The target here is an LLM class F420-dependent oxidoreductase from bacteria, and the sequence shown may be only one domain of it. The binder is a 91-residue minibinder. Everything below, structures and outcomes alike, was computed by a structure prediction model, and none of it has been tested at the bench.

Target sequence: MRYGVVFPQIEFGNDVQAIRDYAQTAEGLGYDYLLAYDHVLGAHPERTPKLTGPYTWEHPFHEPMVFFGFLAAATTRLGLVTGILILPQRQTALVAKQTAEVDVLSGGRLRLGIGIGWNYVEYDSLGQDFKTRGRRTEEQIAVLRKLWTQPLVTHKSAHHVIDNAGINPLPVQRPIPIWFGGAADAVLERAARLGDGWMPAGRPPDDRMKGYLDQLGRHLAAAGRDRTRFGIDPWISIAGLGRDEVRRRVEAWRALGATHLAIDTMRAGFTSPKAHIEAIRGFREVFG

Starting design: MRRRRRIRDVDPQELYLVGANALNMSLQSLKEWIRENLEVPEEKVEEVAAVIFDFAEEEIEKSEDEEEPFKPSEEELEKLLEEAEEAAGEA

In the predicted complex, three binder helices and the loop after them covered one face of the target. Helix 1 lay over the target loop T52 to Y55 and reached W118, with M25 set among I10, Y55, H59 and F61. Helix 2 sat near S237, A239 and R267. Helix 3 was acidic: E46, D54, E57 and E61 faced a region holding R249, R203, R208 and the backbone of A183 and A184. The loop then ran along R133, G134 and R135, and ended with F70 against W118, Y120 and F130.

Each mutant below was compared with the baseline, meaning the best design so far. A mutant became the new baseline only if it was predicted to bind better.

### Mutant 1: E57->N

E57 is on helix 3 of the binder. It lay against the target's G182, its side chain hydrogen-bonded to the backbone of A183, and it formed a salt bridge with R203. The replacement is shorter and has no charge.

This mutant was predicted to bind much worse, so the baseline stayed as it was. N57 made only slight contact with G182, A183, A184 and R203, and both the salt bridge and the hydrogen bond were gone. The likely reason is that a neutral, shorter side chain cannot pair with the arginine as glutamate did.

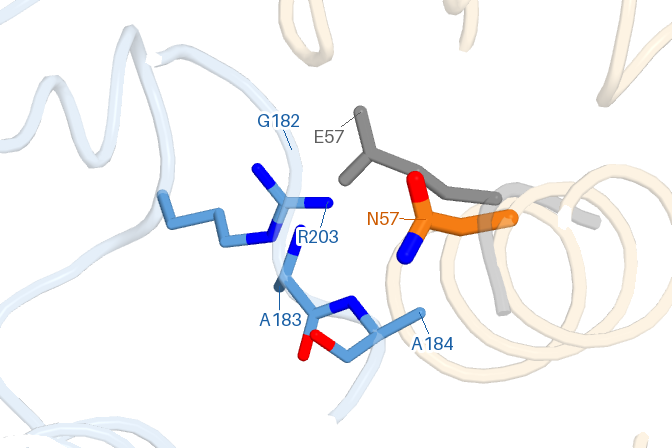
Close-up of E57->N, with the old side chain in gray, the new one in orange and target residues G182, A183, A184 and R203 in blue. Dashes in these pictures mark polar contacts in a single prediction; the text counts only contacts that most of the models share.

### Mutant 2: N21->A

N21, on helix 1, nestled against T52, G53, P54, Y55 and W118 of the target, and its side chain hydrogen-bonded to the backbone of Y55. Alanine keeps little more than a methyl group.

The replacement was predicted to weaken binding, and the baseline was kept. A21 still touched G53, P54 and W118, and its backbone picked up a hydrogen bond to W118, but the side-chain bond to Y55 was lost. Alanine has no polar group to replace it, which probably accounts for at least part of the drop.

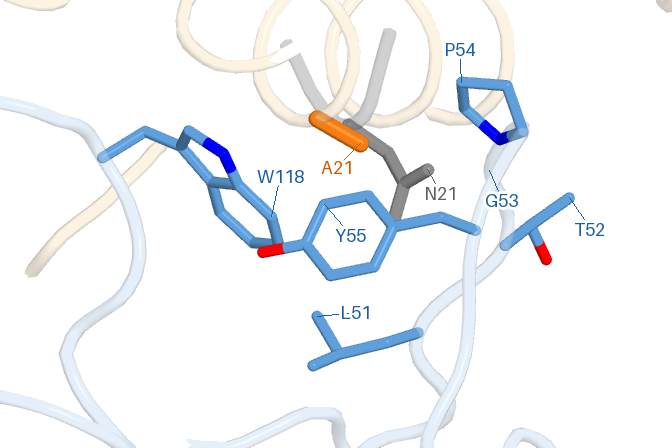
Close-up of N21->A beside target residues L51, T52, G53, P54, Y55 and W118.

### Mutant 3: F70->L

F70 sits in the binder's closing loop, where it touched three aromatic target residues, W118, Y120 and F130. Leucine is still greasy, but smaller and not aromatic.

Binding was predicted to be stronger, and this mutant became the new baseline. L70 kept Y120 and F130 but let go of W118. Elsewhere, the binder's E67 gained a salt bridge with K131, while Q28 lost its hydrogen bond to S237. The contacts at position 70 itself shrank, so they don't explain the gain.

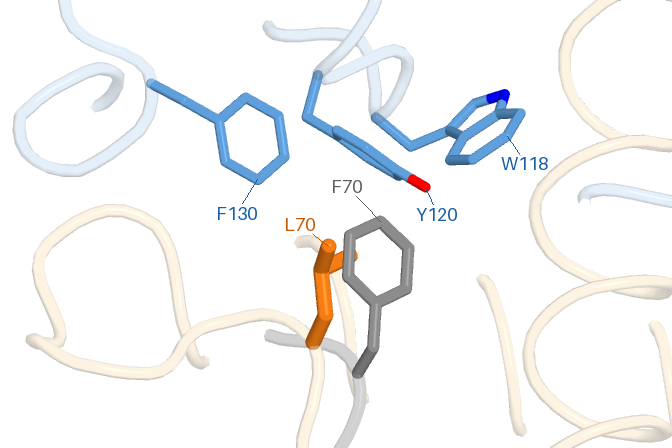
Close-up of F70->L with target residues W118, Y120 and F130.

### Mutant 4: E64->F

In the new baseline, E64 stood just past helix 3, touching I116 and G134. It formed a salt bridge with R190 and a backbone-to-backbone hydrogen bond with R133. The replacement swapped a charged side chain for a large aromatic one.

It was predicted to bind worse than the baseline, which therefore did not change. F64 rested against R133, G134 and R190 but kept neither the salt bridge nor the backbone bond. My inference is that a nonpolar ring was a poor trade for those polar links.

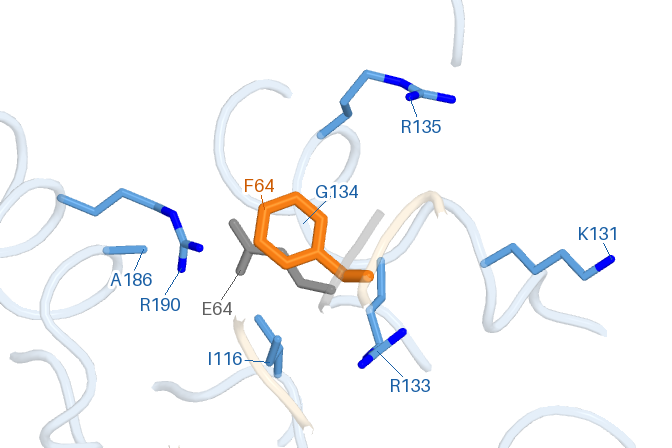
Close-up of E64->F near target residues I116, K131, R133, G134, R135, A186 and R190.

### Mutant 5: F53->A/E64->R

F53, on helix 3, lay against R203. E64 had the same contacts as in the previous comparison. One replacement removed an aromatic ring, and the other reversed a charge.

No clear change in binding was predicted, and the baseline stayed. A53 hardly met R203. R64 touched I116, R133 and G134 and sat close to R190, a like charge, yet its backbone still hydrogen-bonded to R133. That retained bond may have softened the loss of the salt bridge, though with two replacements made together, one could also have masked the other.

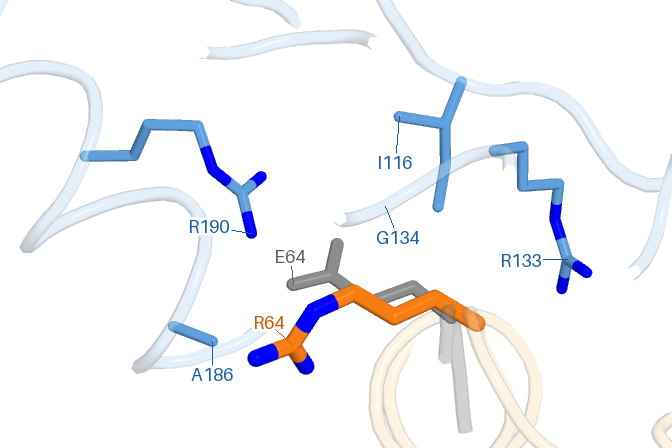
Close-up of E64->R, with target residues I116, R133, G134, A186 and R190.

### Mutant 6: E32->D/E61->D

Both replacements shortened an acid by one carbon. E32, on helix 2, rested on R267. E61, on helix 3, touched I116, G182, A184 and V187, and its side chain hydrogen-bonded to the backbone of A183 and A184.

The pair was predicted to bind about as well as the baseline, which was kept. D32 held R267 and was modelled in a salt bridge with it. D61 lost I116 and G182 but kept both backbone hydrogen bonds. Keeping the negative charge in both places probably explains why so little changed.

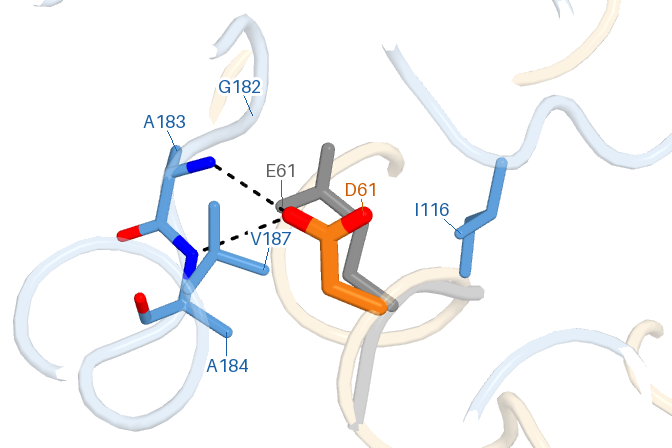
Close-up of E61->D with target residues I116, G182, A183, A184 and V187.

### Mutant 7: V18->L/E58->Q

V18, on helix 1, sat on G53. E58, on helix 3, grazed A184. Leucine is a slightly larger nonpolar residue than valine, and glutamine is close to glutamate in size but uncharged.

Predicted binding was essentially level with the baseline, which carried on. L18 met T52, G53 and P54 only lightly, while Q58 rested on A184 and its side chain hydrogen-bonded to the backbone of A183. Both replacements were conservative in size, which fits the small effect.

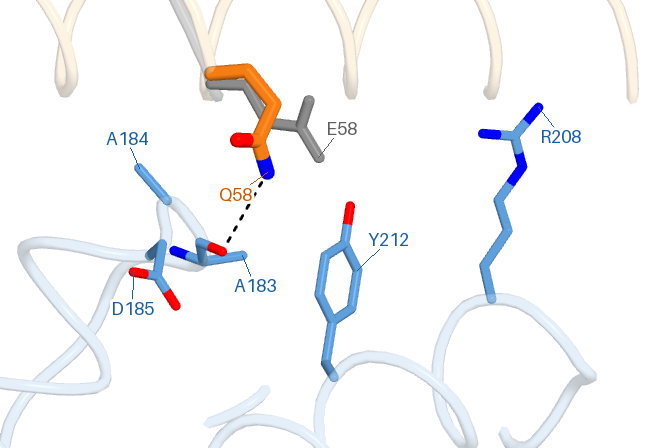
Close-up of E58->Q near target residues A183, A184, D185, R208 and Y212.

### Mutant 8: Q28->F/E61->L

Q28, on helix 2, lay against A239 and R267. E61 held the backbone of A183 and A184, as described for mutant 6. Here both polar side chains gave way to nonpolar ones.

This mutant was predicted to bind far worse, leaving the baseline in place. F28 covered S237, A239 and R267, but L61 kept only A184 and lost both hydrogen bonds. On helix 1, N24 also lost its contacts with Y55 and W118. Leucine cannot make the hydrogen bonds that both glutamate and aspartate made at 61, a likely contributor, although the share due to Q28->F is unknown.

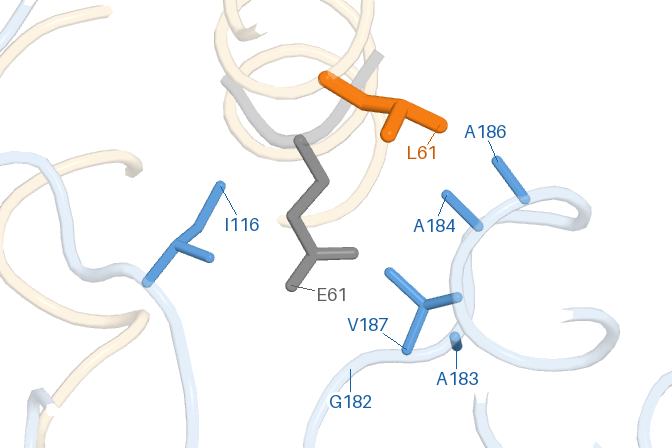
Close-up of E61->L with target residues I116, G182, A183, A184, A186 and V187.

### Mutant 9: M25->I/L70->W

M25, on helix 1, filled the space among I10, Y55, H59 and F61, and its backbone hydrogen-bonded to Y37. L70, in the closing loop, touched Y120 and F130. Isoleucine is branched and more compact than methionine, while tryptophan is the largest aromatic residue.

The pair was predicted to strengthen binding and became the new baseline. I25 kept I10, Y55 and H59 but lost F61 and the bond to Y37. W70 reached W118 and Y120 and gave up F130. Q28 regained its hydrogen bond to S237, while N24 lost one to W118. With gains and losses on both sides, the contacts don't show which replacement helped.

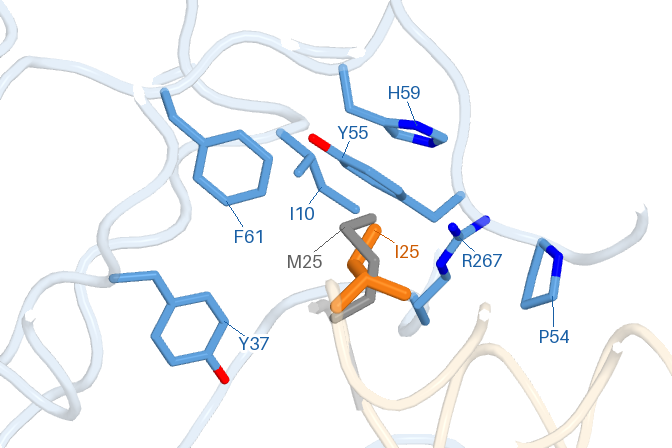
Close-up of M25->I with target residues I10, Y37, P54, Y55, H59, F61 and R267.

### Mutant 10: V18->A/E64->F

In this baseline V18 touched T52 and G53. E64 rested on G134, made a salt bridge with R190, and formed backbone hydrogen bonds with R133 and G134.

Binding was predicted to be much weaker, so the baseline held. A18 had only light contact with T52, G53 and P54. F64 touched I116, R133 and G134 without the polar links. E61 turned to a salt bridge with R190 and lost its bonds to A183 and A184. Phenylalanine's lack of charge at 64 probably hurt, as it seemed to when tried alone, but V18->A may have added to the damage.

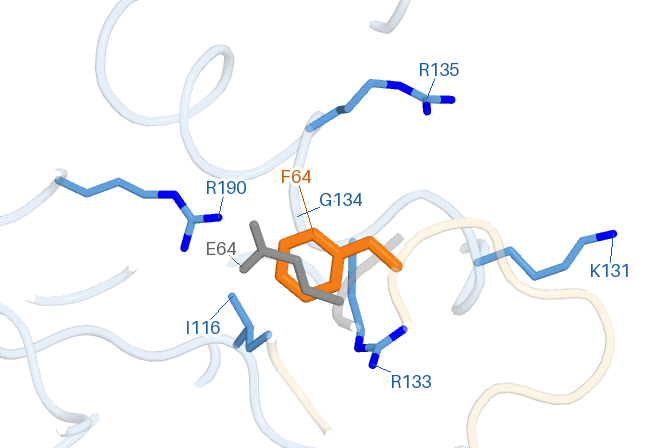
Close-up of E64->F with target residues I116, K131, R133, G134, R135 and R190.

### Mutant 11: E64->I/E66->R

E64 had the contacts just described. E66, two residues along the loop, used its backbone to hydrogen-bond to R133.

The mutant was predicted to bind worse, and the baseline remained. I64 made faint contact with I116, K131, R133 and G134, and R66 came only loosely near K131. All the listed hydrogen bonds at both positions disappeared, as did the salt bridge. Removing two negative charges beside a basic stretch of the target plausibly cost binding, but the two effects can't be separated.

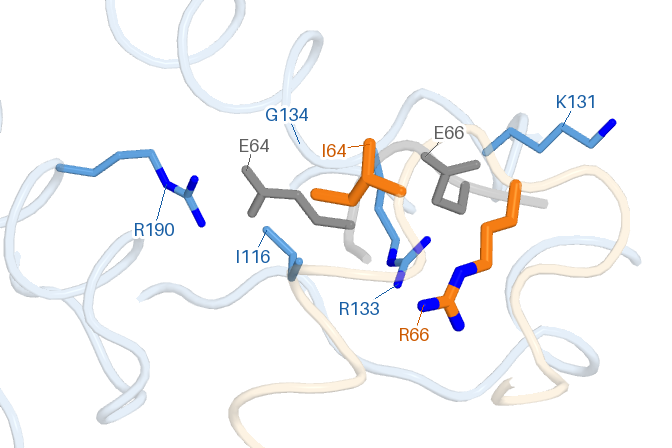
Close-up of E64->I/E66->R with target residues I116, K131, R133, G134 and R190.

### Mutant 12: F53->S/E66->L

F53 still lay on R203, and the backbone of E66 still bonded to R133. The replacements put a small polar residue at 53 and a nonpolar one at 66.

A large loss of binding was predicted, and the baseline stayed. S53 and L66 had little contact with R203 and K131 respectively. D54 drew away from R208, and E61 lost its bond to A183. The smaller serine gives up most of the phenylalanine's surface, but alanine did the same in mutant 5 without a clear penalty, so the cause remains open.

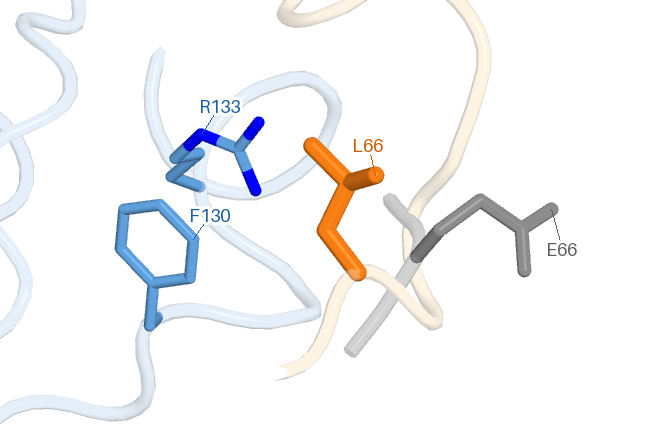
Close-up of E66->L with target residues F130 and R133.

### Mutant 13: E58->T/P69->V

E58 now hydrogen-bonded to Y212 through its side chain, and P69, in the closing loop, sat on F130.

This mutant was predicted to bind far worse than the baseline, which was retained. T58 shifted to A184 and lost Y212, while V69 still touched F130. E61 lost I116, and E66 lost its backbone bond to R133. Threonine is shorter and uncharged, which may explain the lost bond to Y212, but these contacts alone hardly account for so large a drop.

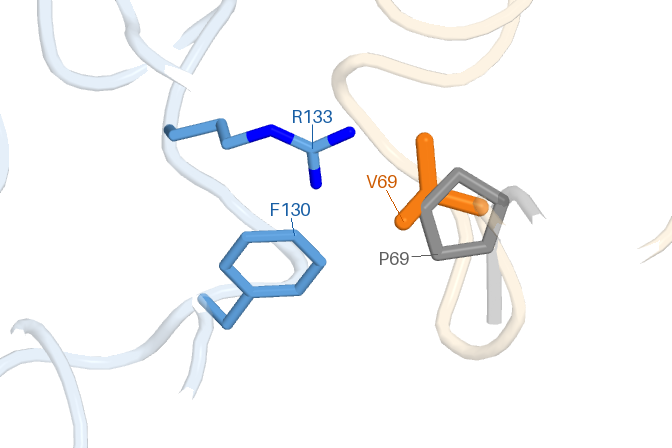
Close-up of P69->V with target residues F130 and R133.

### Mutant 14: D54->L/E64->I

D54, on helix 3, formed salt bridges with R203 and R208 and hydrogen-bonded to Y212. E64 had its salt bridge with R190 and its backbone bonds to R133 and G134.

Binding was predicted to be drastically weaker, and the baseline was unchanged. The model could not place either new side chain reliably, so there are no new contacts to interpret. Replacing two acids that faced arginines with nonpolar residues is a reasonable explanation, without saying which mattered more.

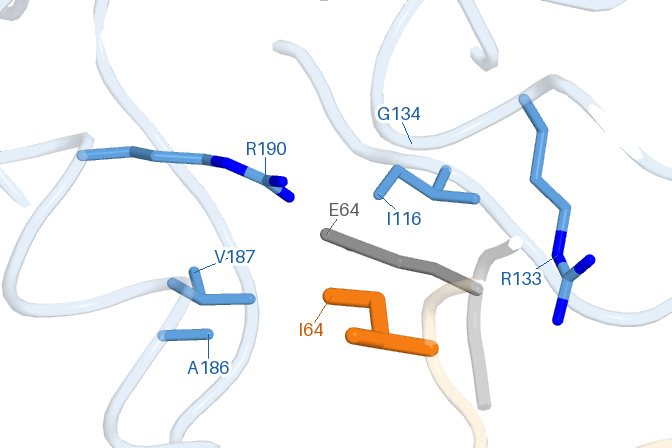
Close-up of E64->I with target residues I116, R133, G134, A186, V187 and R190.

### Mutant 15: S29->P

S29, on helix 2, touched P54, and its side chain hydrogen-bonded to R267.

The replacement was predicted to weaken binding severely, so the baseline stood. P29 still touched P54 and R267, but the hydrogen bond was gone, and V18, N24 and I25 on helix 1 each lost a contact. Proline's side chain has no hydroxyl to restore that bond, though this alone may not explain the size of the drop.

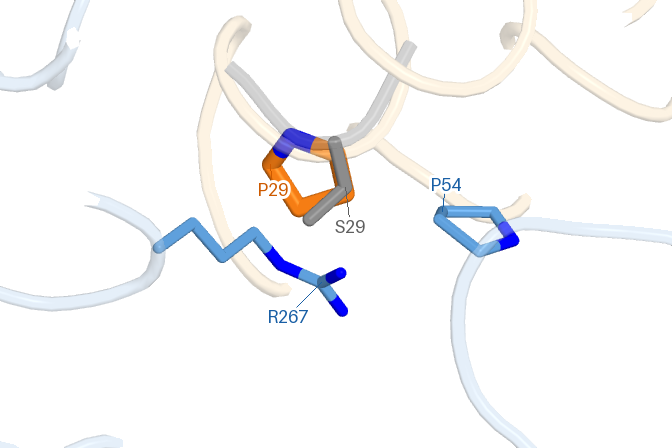
Close-up of S29->P with target residues P54 and R267.

### Where it ended up

The best design was the baseline set by mutant 9. It differs from the start by M25->I and F70->W, and was predicted to bind far better than the starting design.

Final design: MRRRRRIRDVDPQELYLVGANALNISLQSLKEWIRENLEVPEEKVEEVAAVIFDFAEEEIEKSEDEEEPWKPSEEELEKLLEEAEEAAGEA

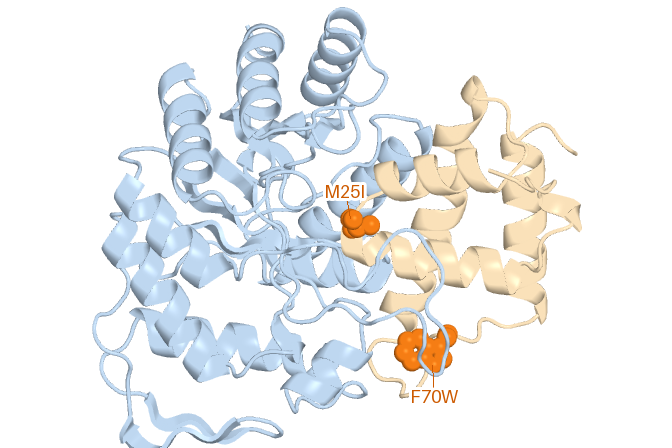
The whole final complex, with the target in pale blue, the binder in pale orange and the side chains that differ from the start as orange spheres.

### What this target wants from a binder

The predictions favor an acidic helix 3. E57 should stay a glutamate facing R203 and A183, since asparagine alone was costly. Position 61 seems to need an acid that can reach the backbone of A183 and A184: aspartate was tolerated, while leucine appeared in a much weaker pair. D54, facing R203, R208 and Y212, looks worth keeping, though it was only tested alongside a change at 64.

At 64, nonpolar residues are best avoided. Phenylalanine was predicted to hurt by itself, and phenylalanine or isoleucine also featured in weaker pairs. Arginine was tolerated in one pair, so the salt bridge to R190 may matter less than the backbone link to R133.

On helix 1, N21 earns its place with a polar side chain that reaches the backbone of Y55. Position 25 wants a nonpolar residue among I10, Y55 and H59, and position 70 a nonpolar one near Y120. Leucine beat phenylalanine at 70, and tryptophan came in with isoleucine at 25, so the credit for that second gain is shared. On helix 2, S29 should be kept and proline avoided there.

The evidence is thinner at 18, 28, 53, 58, 66 and 69, which were only ever changed together with another position. Conservative changes there look the safer bet.